Recognition of a cysteine-rich site on a DUF3179 protein by a minibinder

A loop cysteine, set between a valine and a serine, was the most distinctive residue of this site on a DUF3179 domain-containing protein from Acidobacteriota. With a pair of cysteines from another loop, it formed a sulfur-rich patch beside a short strand. All the structures and effects described here are predictions from a model, and none has been checked by experiment.

Target sequence: MTSRRQWLLLPVAALFLRGEEERSLRGRLRQDAALPPAITAKDGRTVELEADEPTTAVLRDERLKDEDFEVLGRFRTPAVFVVDPIHERALFVWRGGQRLVVTYWCDVCSIRAWSPGKCQCCQEEMRVDLRDPSLREMDLK

Starting minibinder: QPEPAENFNEKDYEIYDFLRRHIPPRILRRLLREYRRRGPGGRGFFRRFYDHFRQHPEYFDFQ

Backbone model:
């Protein structure tokens, strides 16, 4: 039987730990040029996404519009989710029950990047390359 | 063996020799194909690839 003293301490500890937990947010990626990128969760709520510049470029990539998207990060408010920095590779698309990390690829130069743009070598637009996160970079070719 | 293009100058051959020693032959063959496809722009592409590979080899995945 839990003591009264132990019971009173649990709520305080849970509150402090809650502020440190990383969260996952999944839903349809919404893009509107006049608004920040957002995810519409399954319950119909729309959550605004805040991110660093390279992550925002991914979230605004029209090739990913309306995808079943997942981002890692933390809520700043119930309506605003702060996405982890681009180097944490916190951006996923779900397809066929598979969680795929969002990357970019240049077929000519064999360069992988984590944000959209032109390949620095051939200057052609890199394509979206959704990859199984359990695969090593070398094994996907 | 991937072959140099007919219009390579001395600098192009130096880059080719370096790449032949450091990247897989299939990748070099693809680069030479792209060089030829681009016509006048091929030399610029070939040299930018070399410069970028020298500066940031960790960005390349030759699989």
């Amino acid at each position: 039987m839990t003591s009264r003293r132990q019971w009173l301490l649990l709520p305080v500890a849970a509150l402090f730990l809650r502020g440190e937990e990383e969260r996952s947010l999944r839903g349809r990626l919404r893009q509107d040029a006049a608004l920040p990128p957002a995810i519409t969760a399954k319950d119909g709520r729309t959550v605004e996404l805040e991110a660093d510049e390279p992550t925002t470029a991914v979230l605004r990539d029209e090739r990913l519009k309306d995808e079943d998207f997942e981002v890692l990060g933390r809520f700043r408010t119930p309506a605003v989710f702060v996405v982890d920095p681009i180097h944490e590779r916190a951006l996923f698309v779900w397809r066929g029950g598979q969680r795929l990390v969002v990357t970019y690829w240049c077929d000519v130069c064999s360069i992988r990047a984590w944000s959209p743009g032109k390949c620095q070598c051939c200057q052609e637009e890199m394509r979206v390359d959704l990859r199984d996160p359990s695969l090593r970079e070398m094994d996907l070719k | 063996q991937p072959e140099p293009a007919e219009n390579f100058n001395e600098k192009d051959y130096e880059i080719y020799d370096f790449l032949r020693r450091h990247i897989p032959p299939r990748i070099l063959r693809r680069l030479l194909r792209e060089y030829r496809r681009r016509g006048p722009g091929g030399r610029g592409f070939f040299r930018r690839f070399y410069d970028h590979f020298r500066q940031h080899p960790e960005y390349f995945d030759f699989q």

That cysteine, target C109, lay against F45 and F49 of the binder's third helix. The second helix reached target V108, S110, C122 and E124, while the binder's C-terminal loop ran along the strand from S110 to R112. Each candidate was made from the best design so far, the incumbent, and compared with it.

The first candidate carried E34->M, and predicted affinity fell. In the second helix, E34 had rested against target V108. Methionine might seem a natural partner for valine, but the mutant could not be placed reliably on the target, so its contacts offered no explanation.

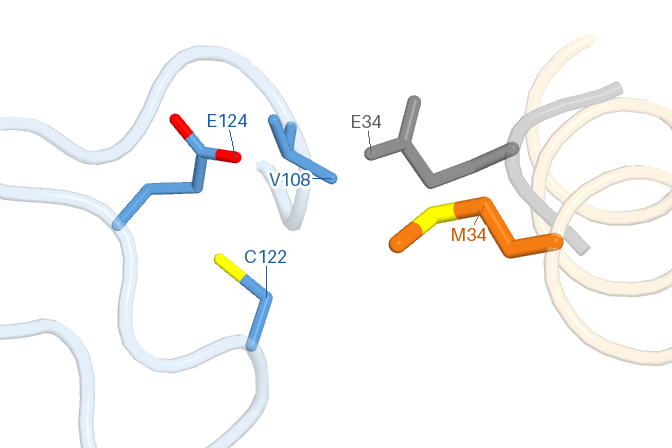
Binder mutation E34->M near target V108, C122 and E124, with the old side chain in gray, the new one in orange and target residues in blue. Dashes in these pictures mark polar contacts in a single prediction; the description keeps to bonds found in a majority of the models.

F60->L, in the C-terminal loop, was disfavored by the calculation. The phenyl ring had packed against target I111, and with leucine the binding geometry became uncertain. Since leucine is also hydrophobic, the size or flatness of the ring probably mattered.

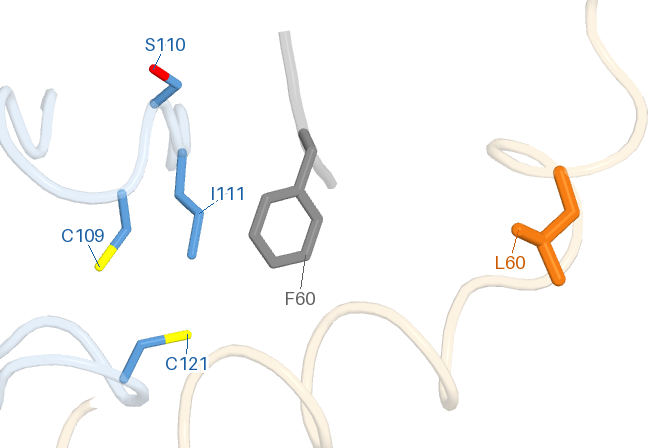
F60->L laid onto the earlier pose, near target C109, S110, I111 and C121.

With F45->I in the third helix, predicted affinity decreased. F45 had spanned target V108, C109 and C122, linking both cysteine-bearing loops. No dependable complex emerged for isoleucine, whose shorter, branched side chain may be unable to cover that surface.

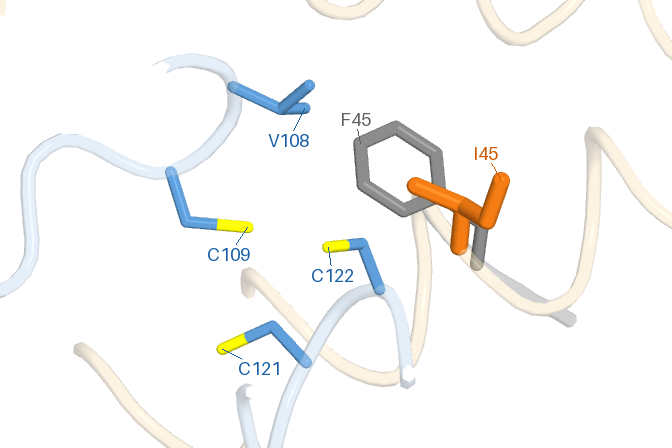
F45->I superimposed on the earlier pose, with target V108, C109, C121 and C122.

The next candidate combined R48->T, Y59->M and D61->S, and its predicted affinity fell. R48, in the third helix, had hydrogen-bonded to the backbone of target C121. In the binder's loop, Y59 had only grazed the target strand, whereas D61 had lain against W105 and shared a backbone hydrogen bond with S110. Threonine probably lacks the reach of arginine, but the new arrangement was unresolved and no single mutation could be blamed.

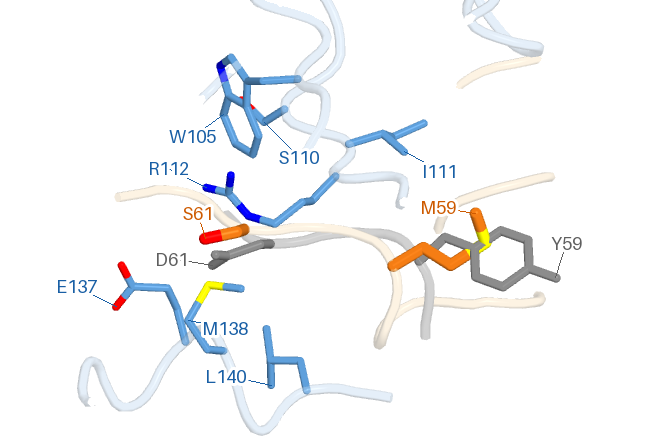
D61->S and Y59->M, with target residues including W105, S110, I111 and R112.

The calculation disfavored E34->M together with R48->Q and F49->Y. The original residues had met target V108, the C121 backbone and C109, respectively, and their replacements could not be located with confidence. E34->M had already been unfavorable alone, so this result said little about the other two.

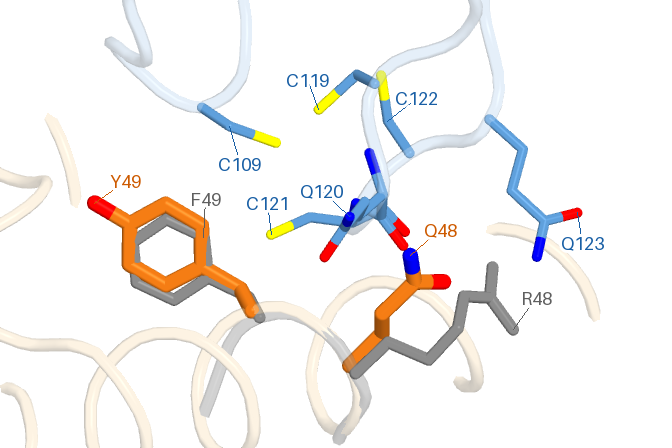
F49->Y and R48->Q laid onto the earlier pose, near target C109 and the loop from C119 to Q123.

F60->R lowered predicted affinity sharply. It exchanged the ring lying on target I111 for a flexible, charged side chain, and no trustworthy binding mode remained. A guanidinium group is costly to remove from water, and a nonpolar isoleucine would presumably offer little in return.

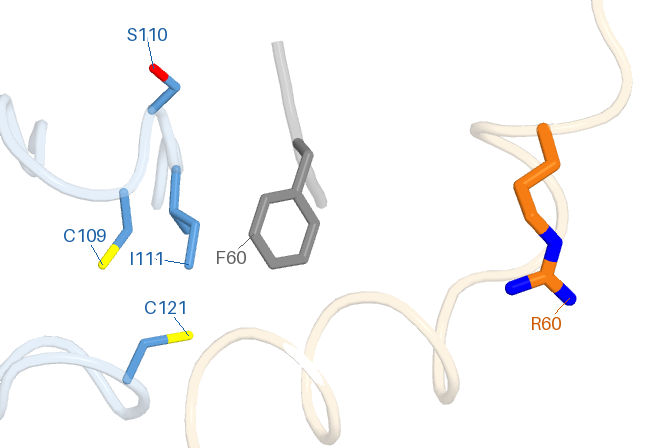
F60->R overlaid on the earlier pose, beside target C109, S110, I111 and C121.

When R30->E, R48->F and F49->S were made together, predicted affinity fell steeply. From the second helix, R30 had hydrogen-bonded to target S110 and the V108 backbone, while R48 had bonded to the C121 backbone and F49 had covered C109. The mutant had no well-defined placement. Glutamate and phenylalanine side chains cannot replace arginine as donors, and serine offers little packing surface, so several losses may have added up.

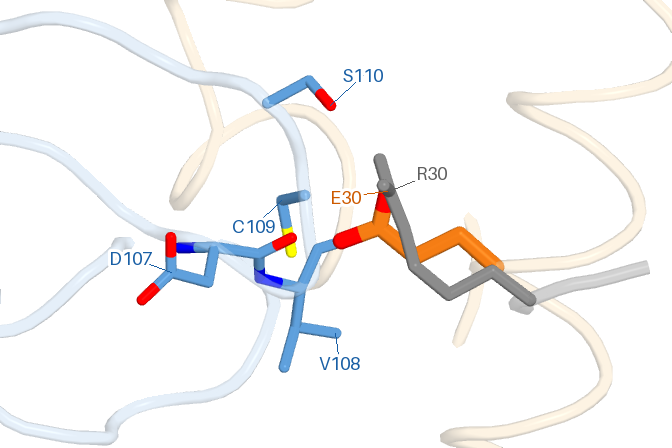
R30->E laid onto the earlier pose, with target D107, V108, C109 and S110.

A candidate bearing E34->R, Y59->F and Q63->M was strongly disfavored by the calculation. E34 had leaned on target V108, Y59 had brushed the strand, and the terminal Q63 had no lasting partner. The new contacts could not be assigned. An arginine between binder R30 and R38 might crowd positive charge along the helix, although that mutation was never isolated.

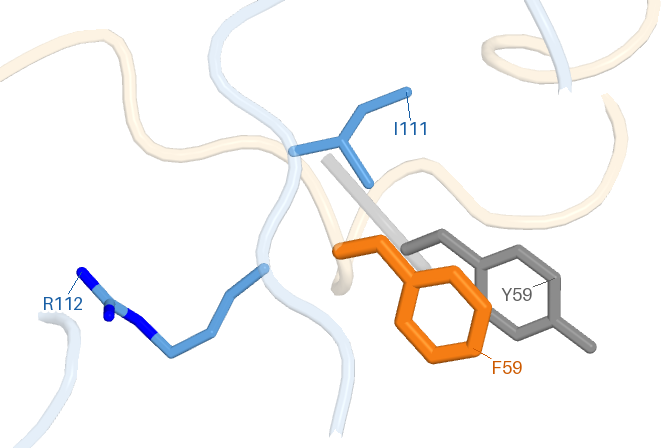
Y59->F beside target I111 and R112.

With L31->I and F49->Y, predicted affinity rose. In the second helix, L31 had lightly touched target V108, and I31 skimmed both V108 and C109. Y49 kept the packing against C109 and extended it to C121. A closer fit over the cysteines was a plausible reason, though neither mutation could be credited separately. Both were carried forward in the new incumbent.

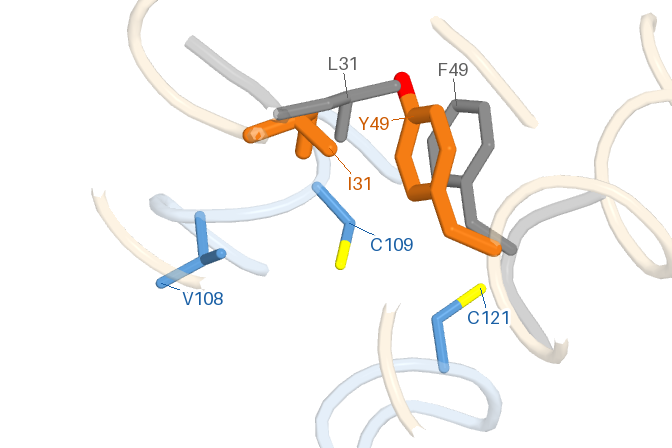
F49->Y and L31->I with target V108, C109 and C121.

F60->D produced a large decrease in predicted affinity. Phenylalanine had still been resting on target I111, and the aspartate variant gave no credible complex. A short carboxylate probably both left the isoleucine uncovered and brought charge to a nonpolar surface.

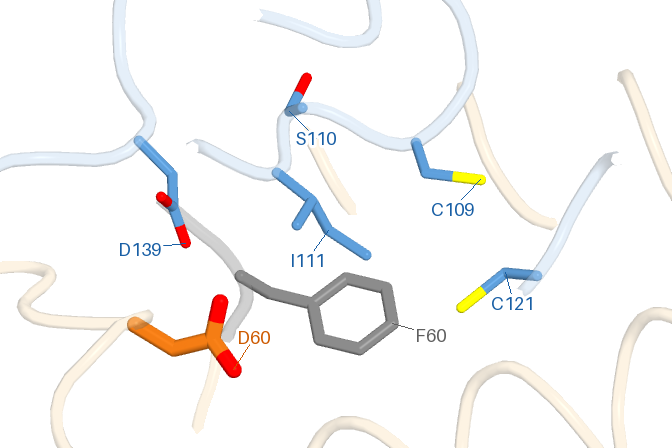
F60->D near target C109, S110, I111, C121 and D139.

At the same position, F60->W was heavily disfavored by the calculation. The packing on target I111 gave way to an uncertain pose, even though tryptophan is aromatic. Taken with leucine, arginine and aspartate, this suggested a space suited to a phenyl ring, in which an indole may be too bulky.

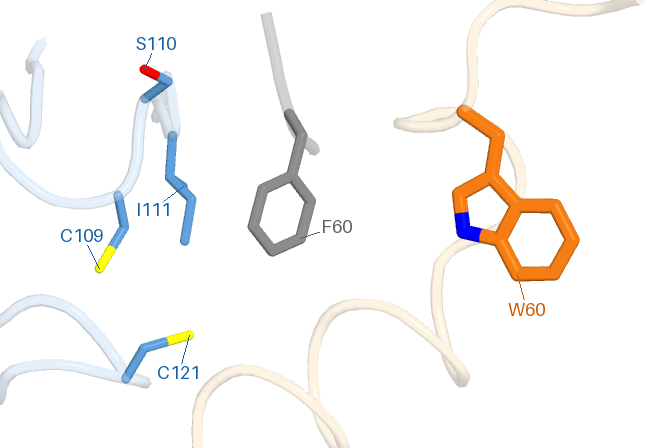
F60->W superimposed on the earlier pose, with target C109, S110, I111 and C121.

Pairing E14->R with Y49->F left predicted affinity essentially unchanged. Position 14, in the first helix, made no persistent target contact in either form, and both rings at 49 lay against target C109 and C121. Elsewhere, binder R30 lost a hydrogen bond to the target D107 backbone and binder D61 lost a salt bridge to R112, without evident net cost. The incumbent was retained.

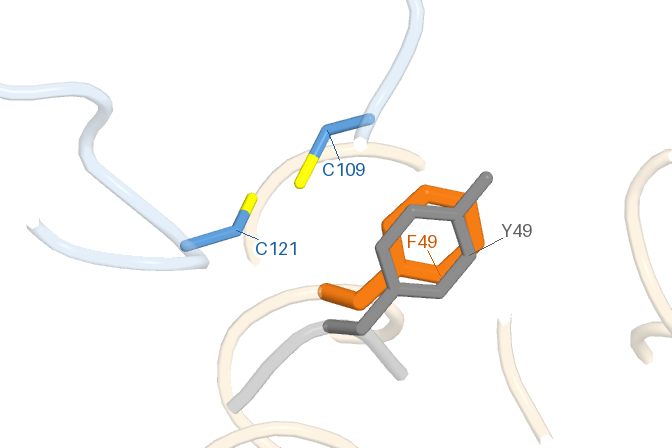
Y49->F beside target C109 and C121.

The combination of D12->E, Q55->R and Y59->D increased predicted affinity. Positions 12 and 55, in the first and third helices, had no steady hold on the target before or after. In the incumbent, Y59 had formed a backbone-to-backbone hydrogen bond with target R112, and D59 preserved it, while the bond from binder R30 to target D107 disappeared. These contacts did not explain the gain. An acidic residue near R112 may have been electrostatically helpful, but it was not examined alone. All three mutations passed into the new incumbent.

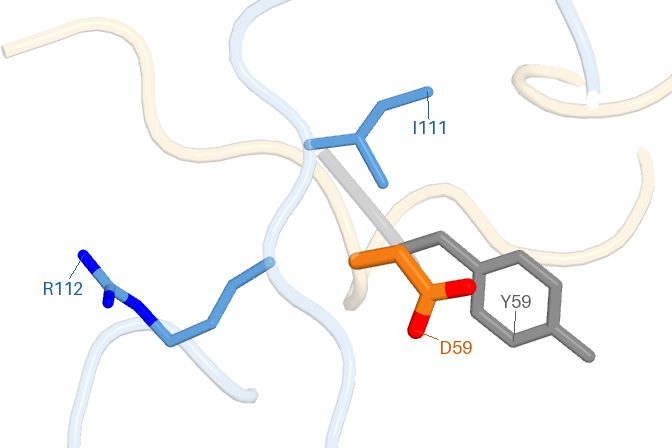
Y59->D alongside target I111 and R112.

After R38->N in the second helix, predicted affinity dropped greatly. R38 had packed against target C122 and hydrogen-bonded to its backbone, and the mutant could not be positioned with any certainty. Asparagine can also donate hydrogen bonds, but it was probably too short to supply either interaction.

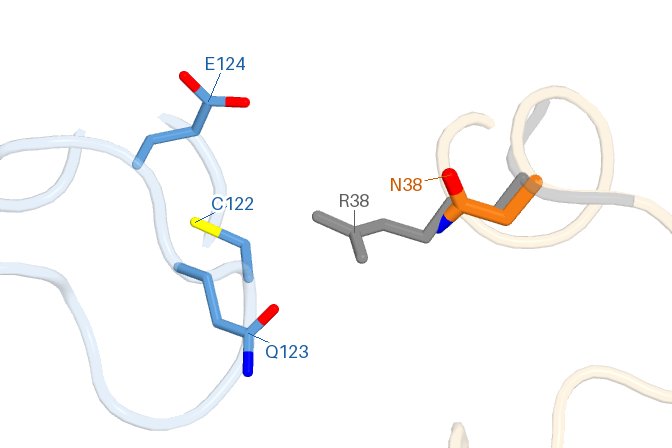
R38->N laid onto the earlier pose, near target C122, Q123 and E124.

E12->T with Y50->L was about neutral in the calculation. Neither position, in the first and third helices respectively, engaged the target consistently with either side chain. Binder H52 gained packing against target I111, but this brought no clear advantage, and the incumbent stayed.

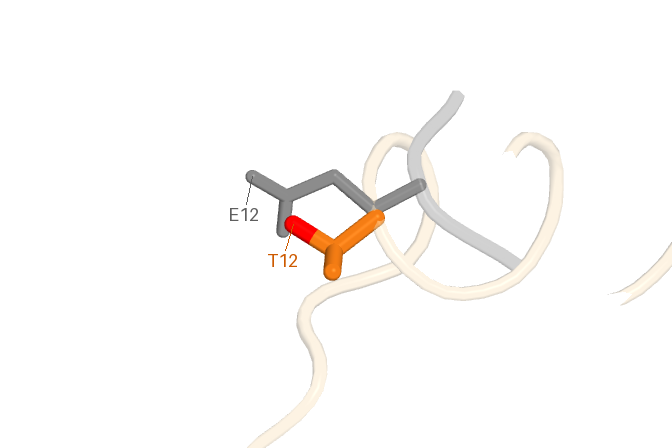
E12->T, with no target residue close enough to be drawn.

Y49->F, made alone, was favored by the calculation and gave a new incumbent. Phenylalanine covered target C109 and C121 just as tyrosine had, so the contacts did not distinguish them. The hydroxyl may have carried a desolvation cost beside the cysteines. This hinted that L31->I had driven the earlier gain in which tyrosine arrived, although the background had since changed, and the same reversal had been neutral alongside E14->R.

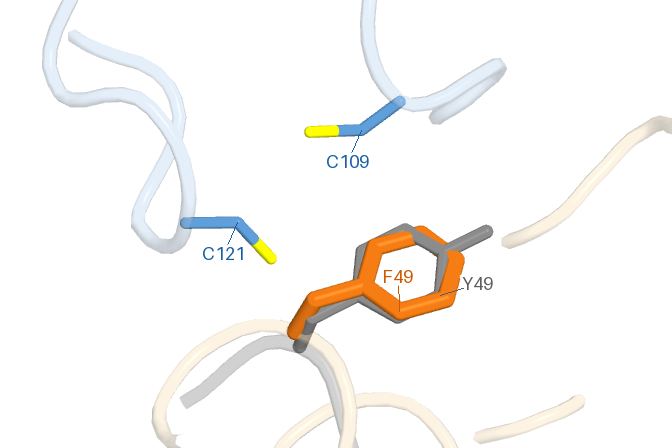
Y49->F with target C109 and C121.

This candidate was the best overall, and its predicted affinity was far above that of the start. It carried D12->E, L31->I, Q55->R and Y59->D, with phenylalanine restored at 49, and its interface was modelled with confidence.

Final minibinder: QPEPAENFNEKEYEIYDFLRRHIPPRILRRILREYRRRGPGGRGFFRRFYDHFRRHPEDFDFQ

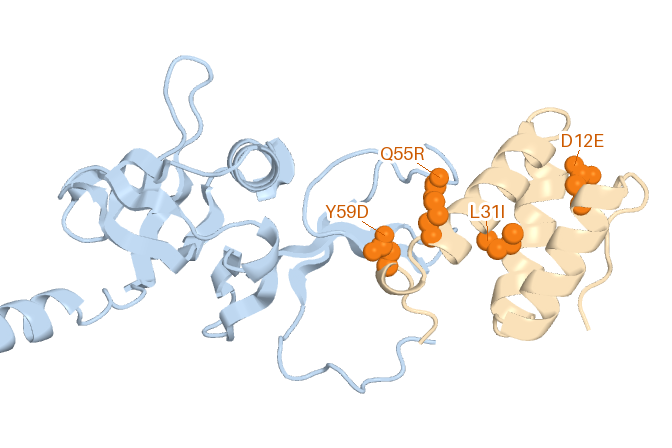
The whole final complex, with the target in pale blue, the binder in pale orange and side chains that differ from the start as orange spheres.

For this target, the predictions favored phenyl rings over the nonpolar center of the site: binder F45 across V108, C109, C121 and C122, F49 on C109 and C121, and F60 on I111. Around them, they favored long hydrogen-bond donors reaching the target backbone, with R30 directed at V108, R38 at C122, and R48 at Q120 and C121. The evidence was clearest for R38, since the other two arginines were changed only in combinations. Glutamate was preferred at 34, against target V108, and isoleucine at 31 belonged to a favorable pair.

The modelled interface was completed by the binder's loop, where D59 and D61 made backbone hydrogen bonds to target R112 and S110, and D61 also rested on W105 and formed a salt bridge with R112. Binder H52 met target Q120 and C121, and F62 met S110, but neither was varied. The predictions argued against shortening R38, putting isoleucine at 45 or methionine at 34, and, most consistently, replacing F60 with a smaller, larger or charged side chain.